# Edits to a nanobody against the transcriptional regulator MraZ

Target, MraZ from the Terrabacteria group: MFLGEYQHVLDAKGRLSLPVKYRAEMTGKLVVAKGLGECLYVYSAEEYRAFIRRLMEQDDFDPRFRQVRRFFTSGAIETELDSAGRISLPANLREHAHLEKEVAVIGNGNRIELWDAARWAAYNGETAERIEDVARELAELGIL

Starting nanobody (both chains numbered sequentially): EVQLVESGGGLVQAGGSLRLSCVASGITVSNSFLAWYRQPPGNERDWVATIFLVYIDYADSVKGRFTVSRDNAKNTLYLQMNSLEPEDTATYYCWDYNNDIWGQGTLVTVSS

Co-folded model of the target and the binder:
Amino acid sequence: MFLGEYQHVLDAKGRLSLPVKYRAEMTGKLVVAKGLGECLYVYSAEEYRAFIRRLMEQDDFDPRFRQVRRFFTSGAIETELDSAGRISLPANLREHAHLEKEVAVIGNGNRIELWDAARWAAYNGETAERIEDVARELAELGIL
Amino acid sequence: EVQLVESGGGLVQAGGSLRLSCVASGITVSNSFLAWYRQPPGNERDWVATIFLVYIDYADSVKGRFTVSRDNAKNTLYLQMNSLEPEDTATYYCWDYNNDIWGQGTLVTVSS
């Protein structure tokens, strides 16, 4: 379970320290993938297996599901934390999420999200203005 | 250009083993979404196994008998097939999900 917000700095080699609080659940292999909203998703191996299984349960021949699967799988990489608790982010993923220097590290329950810090601030401000409307819609659908 | 080339098929007696290879070019096997399919004579292609990063899954009909693996240095996907049955007779294909590229296939015939 990943909770909270942190701000960390991407180094010149494209490495990013994870918050110490998150490292206990990121032992062994982890996966970095593209996320919605021009961010990156970081999963533990267990959570990524579960995520891919859910994606594969959808109709493989529906073009919409195929596009979504391709979005989340294309360019994804398997990696590990180094001895200093850093992940190495390849250039194509950094370009997708516009990561240059300051990175917002966001806990989102079953995954970590990496956002450009300025983009996160803008996204988070916009969502805060809309959150009651979004929650009401989800409650009407029986999801909340 | 992405290409997948299967090999290692042939005639084998029931109970035997074969290892199929799928040599890839234009992609890196270690981070590609790859699968094995098979097409029995006169039938549709059936899913056999999938491998993508930490994710590996098998069709129920082959669990415990077949193992998918990769050799990243050779950029090759493998299918180790053990305890073969006549029902495993098929043309075996590897498939790159994201590029929607199939190999040309390799025939496996299992005699009783």

All structures and binding effects here are model predictions, and experiments might show otherwise.

## Tyr97 to Lys

Changing the binder's Tyr97 to Lys is predicted to leave binding about the same. In CDR3, the tyrosine rests against target Arg69, whereas lysine lies on Met56 and forms a salt bridge with Asp60. The exchange appears roughly even, and the starting design remains the parent, meaning the best design so far.

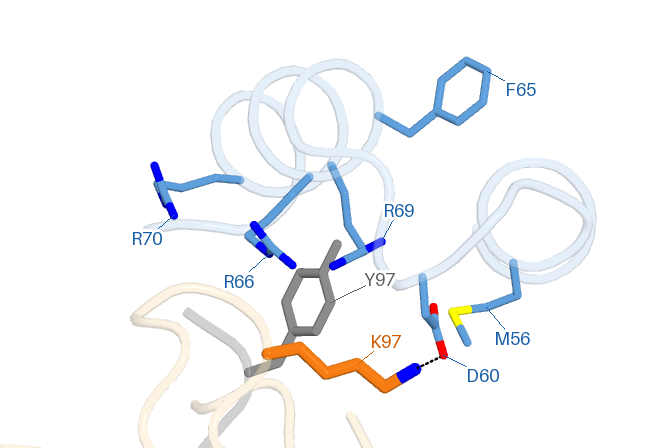
Tyr97 to Lys near target Met56, Asp60 and Arg69, with the old side chain gray, the new one orange and target residues blue. Dashes in these pictures mark polar contacts in a single prediction; the description keeps to bonds found in a majority of the models.

## Phe33 to Trp, Tyr55 to His and Asn98 to Thr

Carrying Phe33 to Trp, Tyr55 to His and Asn98 to Thr, the candidate has a far weaker predicted interaction than the parent. Binder Phe33 (CDR1) ordinarily touches target Met56 and Thr73, Tyr55 (CDR2) covers Arg49, Ile52 and Arg53, and Asn98 (CDR3) hydrogen-bonds with Arg70 and Thr73. The candidate cannot be placed reliably and is dropped, with no single edit identifiable as the cause.

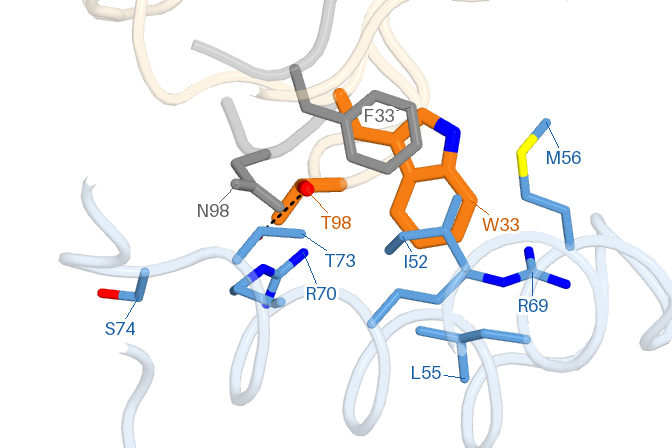
Phe33 to Trp and Asn98 to Thr near target Met56, Arg70 and Thr73.

## Leu53 to Ser

In this binder, Leu53 to Ser sharply reduces predicted binding. The CDR2 leucine nestles among target Val31, Tyr48, Ala76, Ile77 and Glu78, a largely nonpolar patch. Serine is probably too small and polar to cover it, although no dependable complex emerges to confirm this. Leu53 stays.

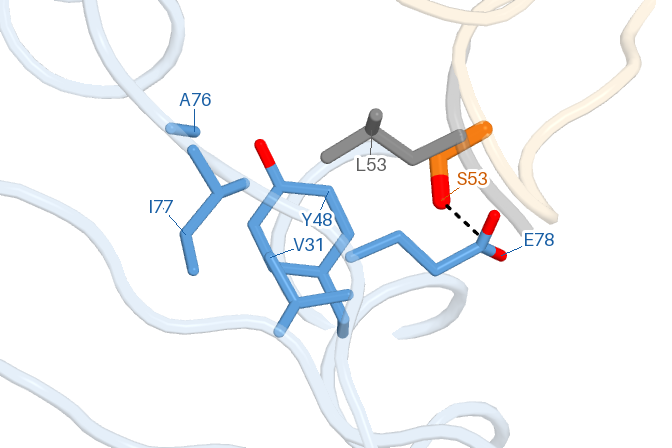
Leu53 to Ser near target Val31, Tyr48, Ala76, Ile77 and Glu78.

## Tyr55 to Gly

With Tyr55 to Gly, the candidate is predicted to be a much weaker binder. The tyrosine lies across Arg49, Ile52 and Arg53 on a target helix, where an aromatic ring suits both hydrocarbon and flat arginine groups. The candidate's position is uncertain, but glycine presumably forfeits that surface and loosens the loop. The edit is discarded.

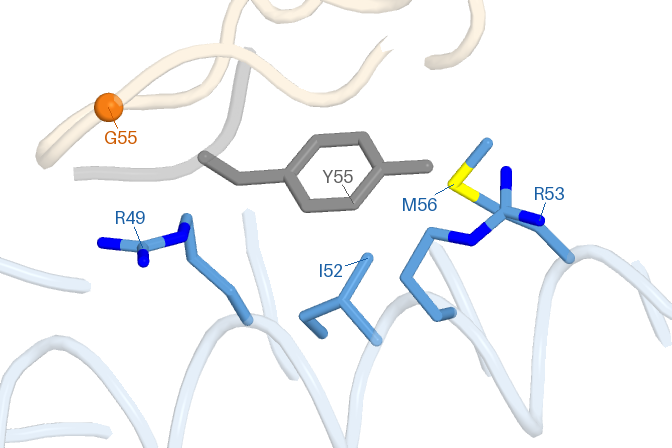
Tyr55 to Gly near target Arg49, Ile52 and Arg53.

## Val54 to Glu

Benchmarked against the parent, Val54 to Glu ranks far lower for predicted binding. This CDR2 valine fits among target Val31, Ala45, Tyr48, Arg49 and Glu78, with a backbone hydrogen bond to Arg49. No trustworthy arrangement is found with glutamate, which would plausibly bury a negative charge beside Glu78. The parent keeps valine.

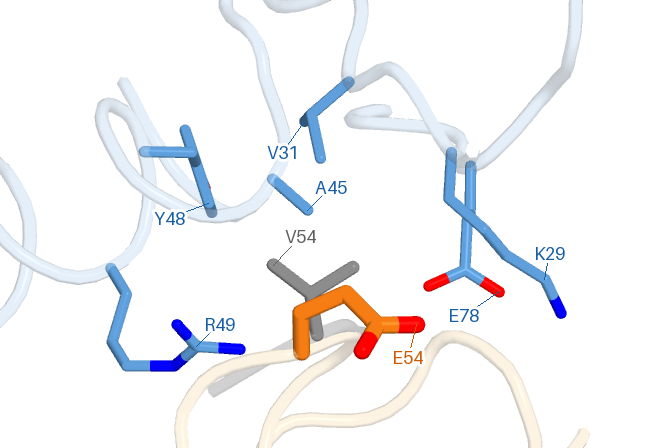
Val54 to Glu near target Val31, Ala45, Tyr48, Arg49 and Glu78.

## Phe52 to Trp

Put simply, Phe52 to Trp is expected to make the binder stick less tightly. In CDR2, Phe52 sits between target Tyr48, Ile52 and Thr73. The larger double ring may crowd this space, though the modelled complex is too uncertain to show it. The edit is not kept.

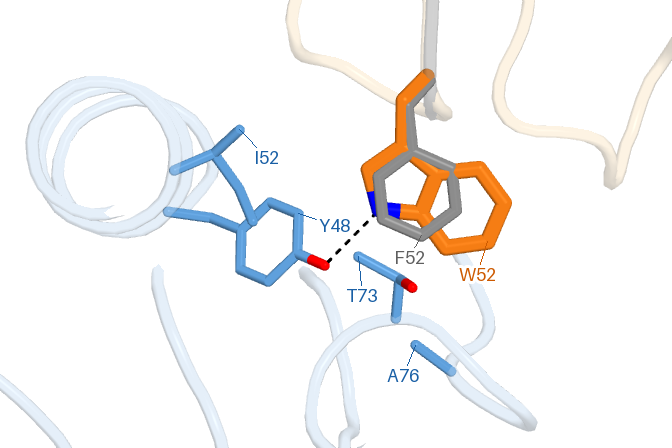
Phe52 to Trp near target Tyr48, Ile52 and Thr73.

## Tyr55 to Ile

Were the binder to take on Tyr55 to Ile, the predicted result would be a large loss of binding. The candidate has no well-defined placement against target Arg49, Ile52 and Arg53. Together with the glycine result, this suggests that the site needs tyrosine's reach and flat ring, beyond mere hydrophobicity. Tyr55 stays.

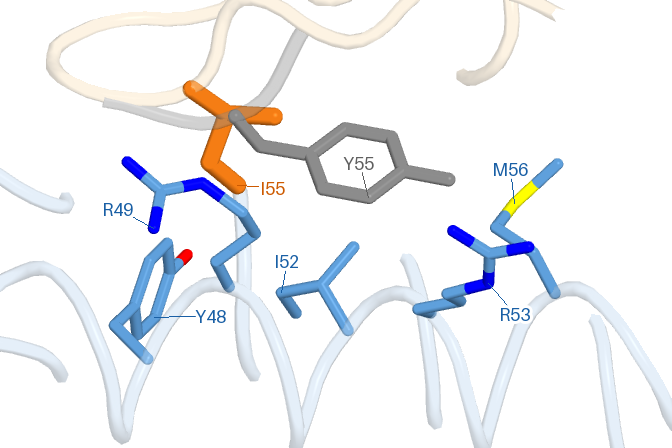
Tyr55 to Ile near target Arg49, Ile52 and Arg53.

## Phe33 to Tyr, Phe52 to Ile and Asn98 to Ser

Carrying Phe33 to Tyr, Phe52 to Ile and Asn98 to Ser, the binder forms a weaker predicted interaction. Its Tyr33 only grazes target Met56 and Thr73, and its Ile52 keeps Thr73 but loses Tyr48 and Ile52. Ser98 merely brushes target Arg70, without asparagine's hydrogen bonds. A new salt bridge from the binder's own Arg70 to target Glu78 apparently cannot compensate. The edits' separate effects are unresolved, and none is kept.

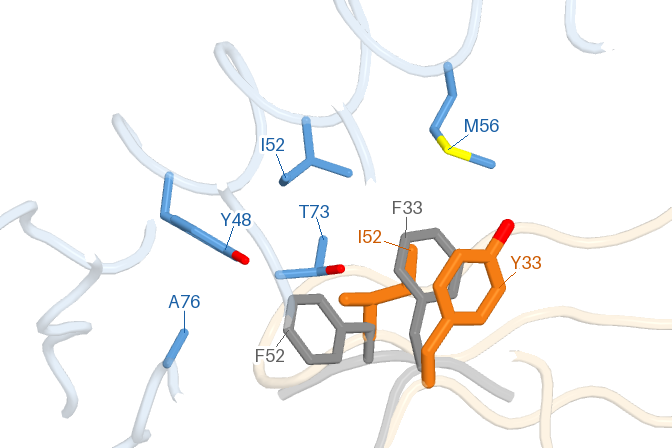
Phe52 to Ile and Phe33 to Tyr near target Tyr48, Ile52, Met56 and Thr73.

## Phe52 to His

In this binder, Phe52 to His boosts predicted binding. Histidine preserves phenylalanine's contacts with target Tyr48, Ile52 and Thr73 and adds a hydrogen bond to Tyr48. Elsewhere, binder Tyr97 gains a hydrogen bond to target Arg69. A compact ring with a polar edge seems to suit this site better than phenylalanine or bulky tryptophan. This candidate becomes the parent.

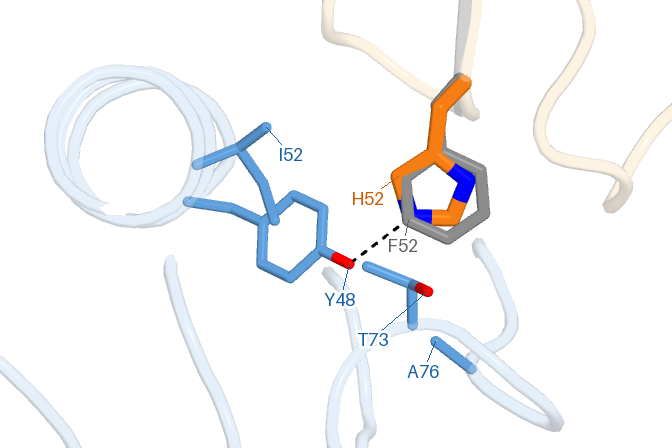
Phe52 to His near target Tyr48, Ile52 and Thr73.

## Tyr97 to His

With Tyr97 to His, the candidate is predicted to be a stronger binder than the parent. Histidine retains the hydrogen bond to target Arg69 and lies against Arg66 and Arg69, giving up tyrosine's contacts with Arg70. Binder Phe33 now reaches target Arg69, Tyr37 meets Phe61, and Asp100 meets Arg66. The gain may come from this broader fit as much as from histidine itself. The edit is carried forward alongside His52.

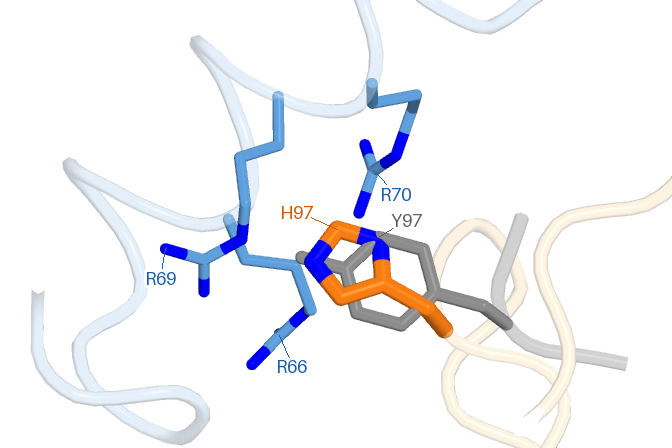
Tyr97 to His near target Arg66, Arg69 and Arg70.

## Asp100 to Gly

Compared with the parent, Asp100 to Gly ranks lower for predicted binding. The CDR3 aspartate forms a salt bridge with target Arg66, which glycine scarcely reaches. Binder His97 also leaves Arg66 and Arg69 for Met56, while Val54 gains contact with target Val31. The acid probably helps hold the loop against this basic surface, and it is retained.

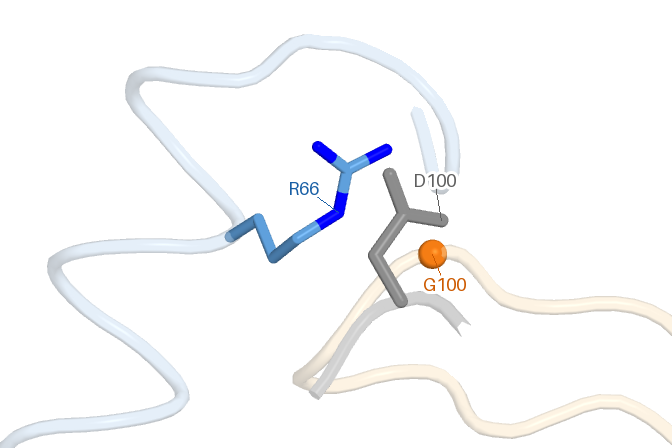
Asp100 to Gly near target Arg66.

## Leu53 to Asp

Leu53 to Asp is expected to make the binder stick far less tightly. Leucine's contacts with target Val31, Ala76, Ile77 and Glu78 give way to an unresolved complex. Aspartate is close to leucine in shape, so this result and that for serine point to a need for nonpolar character, perhaps compounded here by repulsion from Glu78. The parent is unchanged.

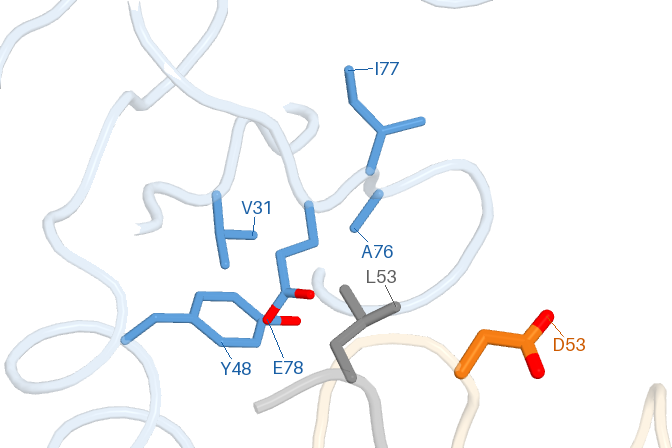
Leu53 to Asp near target Val31, Ala76, Ile77 and Glu78.

## Asn98 to Gln

Were the binder to adopt Asn98 to Gln, predicted binding would fall. Glutamine keeps the hydrogen bonds with target Arg70 and Thr73 and adds another to the Thr73 backbone. However, it no longer nestles against Arg70, and binder Phe33 loses target Arg69. The longer side chain may disturb the fit, but the contacts do not fully explain the decline. The edit is dropped.

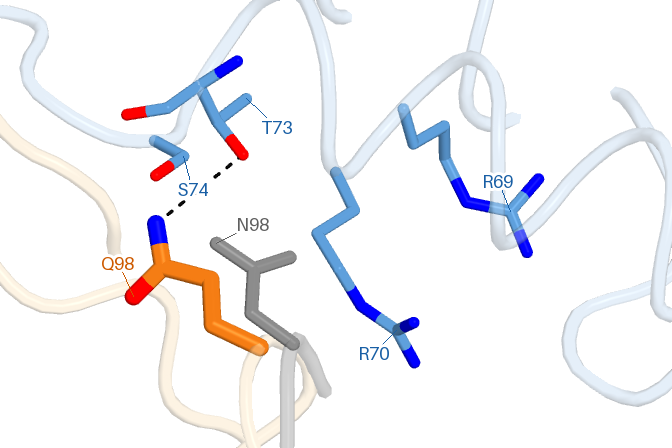
Asn98 to Gln near target Arg69, Arg70 and Thr73.

## Asn98 to Leu

Carrying Asn98 to Leu, the binder forms a far weaker predicted interaction. Leucine lies against target Arg69 and Arg70 and keeps the backbone hydrogen bond, but its side chain cannot hydrogen-bond to Thr73. Binder Phe33 loses target Arg69, His97 loses Arg66, and the salt bridge from Asp100 to Arg66 breaks. The steeper decline than with glutamine suggests that a polar link to Thr73 helps position the loop. Leucine is not adopted.

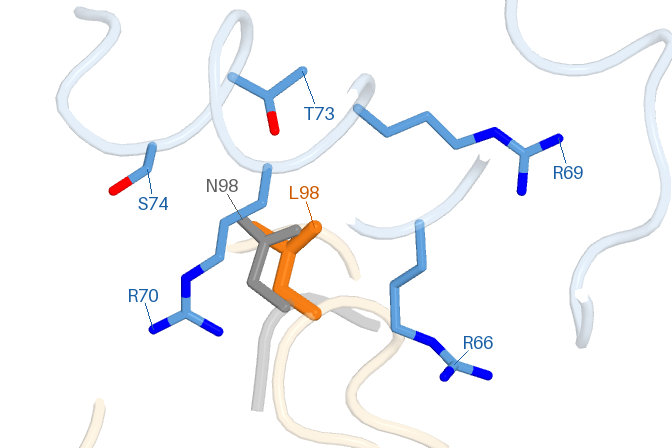
Asn98 to Leu near target Arg66, Arg69, Arg70 and Thr73.

## Ser32 to Ala, His97 to Tyr and Asn98 to His

Together, Ser32 to Ala, His97 to Tyr and Asn98 to His boost predicted binding. Position 32, in CDR1, makes no consistent target contact either way. The restored Tyr97 trades histidine's contacts with target Arg66 and Arg69 for Met56 and a backbone hydrogen bond with Arg70. His98 preserves asparagine's hydrogen bonds with Arg70 and Thr73, and its ring lies against Thr73 and Ser74.

Binder Asp100 now forms a salt bridge with target Arg70, while Tyr37 loses target Asp60 and Phe61, and Trp95 also loses Phe61. CDR3 seems to settle differently, but no edit can be credited alone. All are kept.

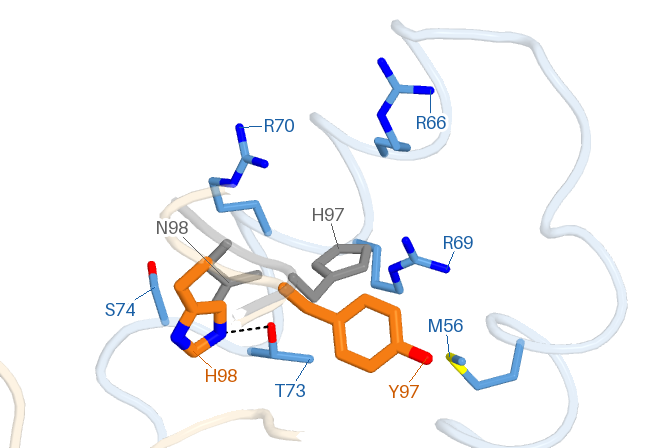
Asn98 to His and His97 to Tyr near target Met56, Arg70, Thr73 and Ser74.

## The resulting design and what the target wants

This last candidate is the best overall, with far stronger predicted binding than the start and a confidently modelled interface. Its net edits are Ser32 to Ala, Phe52 to His and Asn98 to His.

Final sequence: EVQLVESGGGLVQAGGSLRLSCVASGITVSNAFLAWYRQPPGNERDWVATIHLVYIDYADSVKGRFTVSRDNAKNTLYLQMNSLEPEDTATYYCWDYHNDIWGQGTLVTVSS

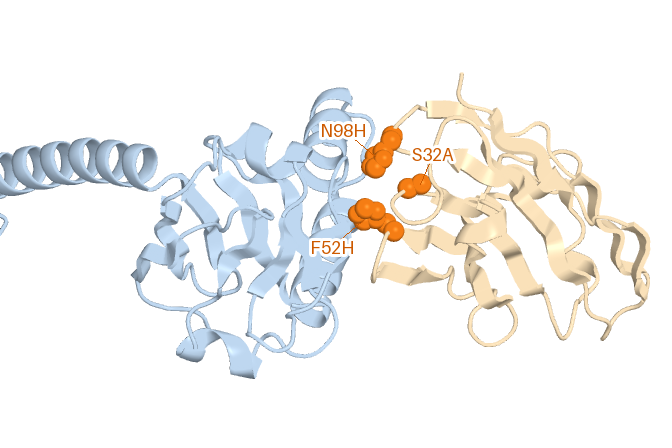
The final complex, with the target pale blue, the binder pale orange and side chains that differ from the start as orange spheres.

In the binder's CDR2, the predictions favor a compact, hydrogen-bonding ring at 52 facing target Tyr48, nonpolar leucine and valine at 53 and 54 between the target's strands and helix, and tyrosine at 55 across Arg49, Ile52 and Arg53. Binder Phe33 adds contact with target Met56, Arg69 and Thr73, though it is never edited alone.

In CDR3, they favor a polar side chain at 98 that bonds to target Thr73, with histidine in the best combination, and an acid at 100 to meet Arg66 or Arg70. Position 97 is more permissive, accepting tyrosine, histidine or lysine in different contexts.

The predictions argue against extra bulk at 52, small polar or acidic residues at 53, an acid at 54, loss of the ring at 55, leucine or glutamine at 98, and removal of the acid at 100.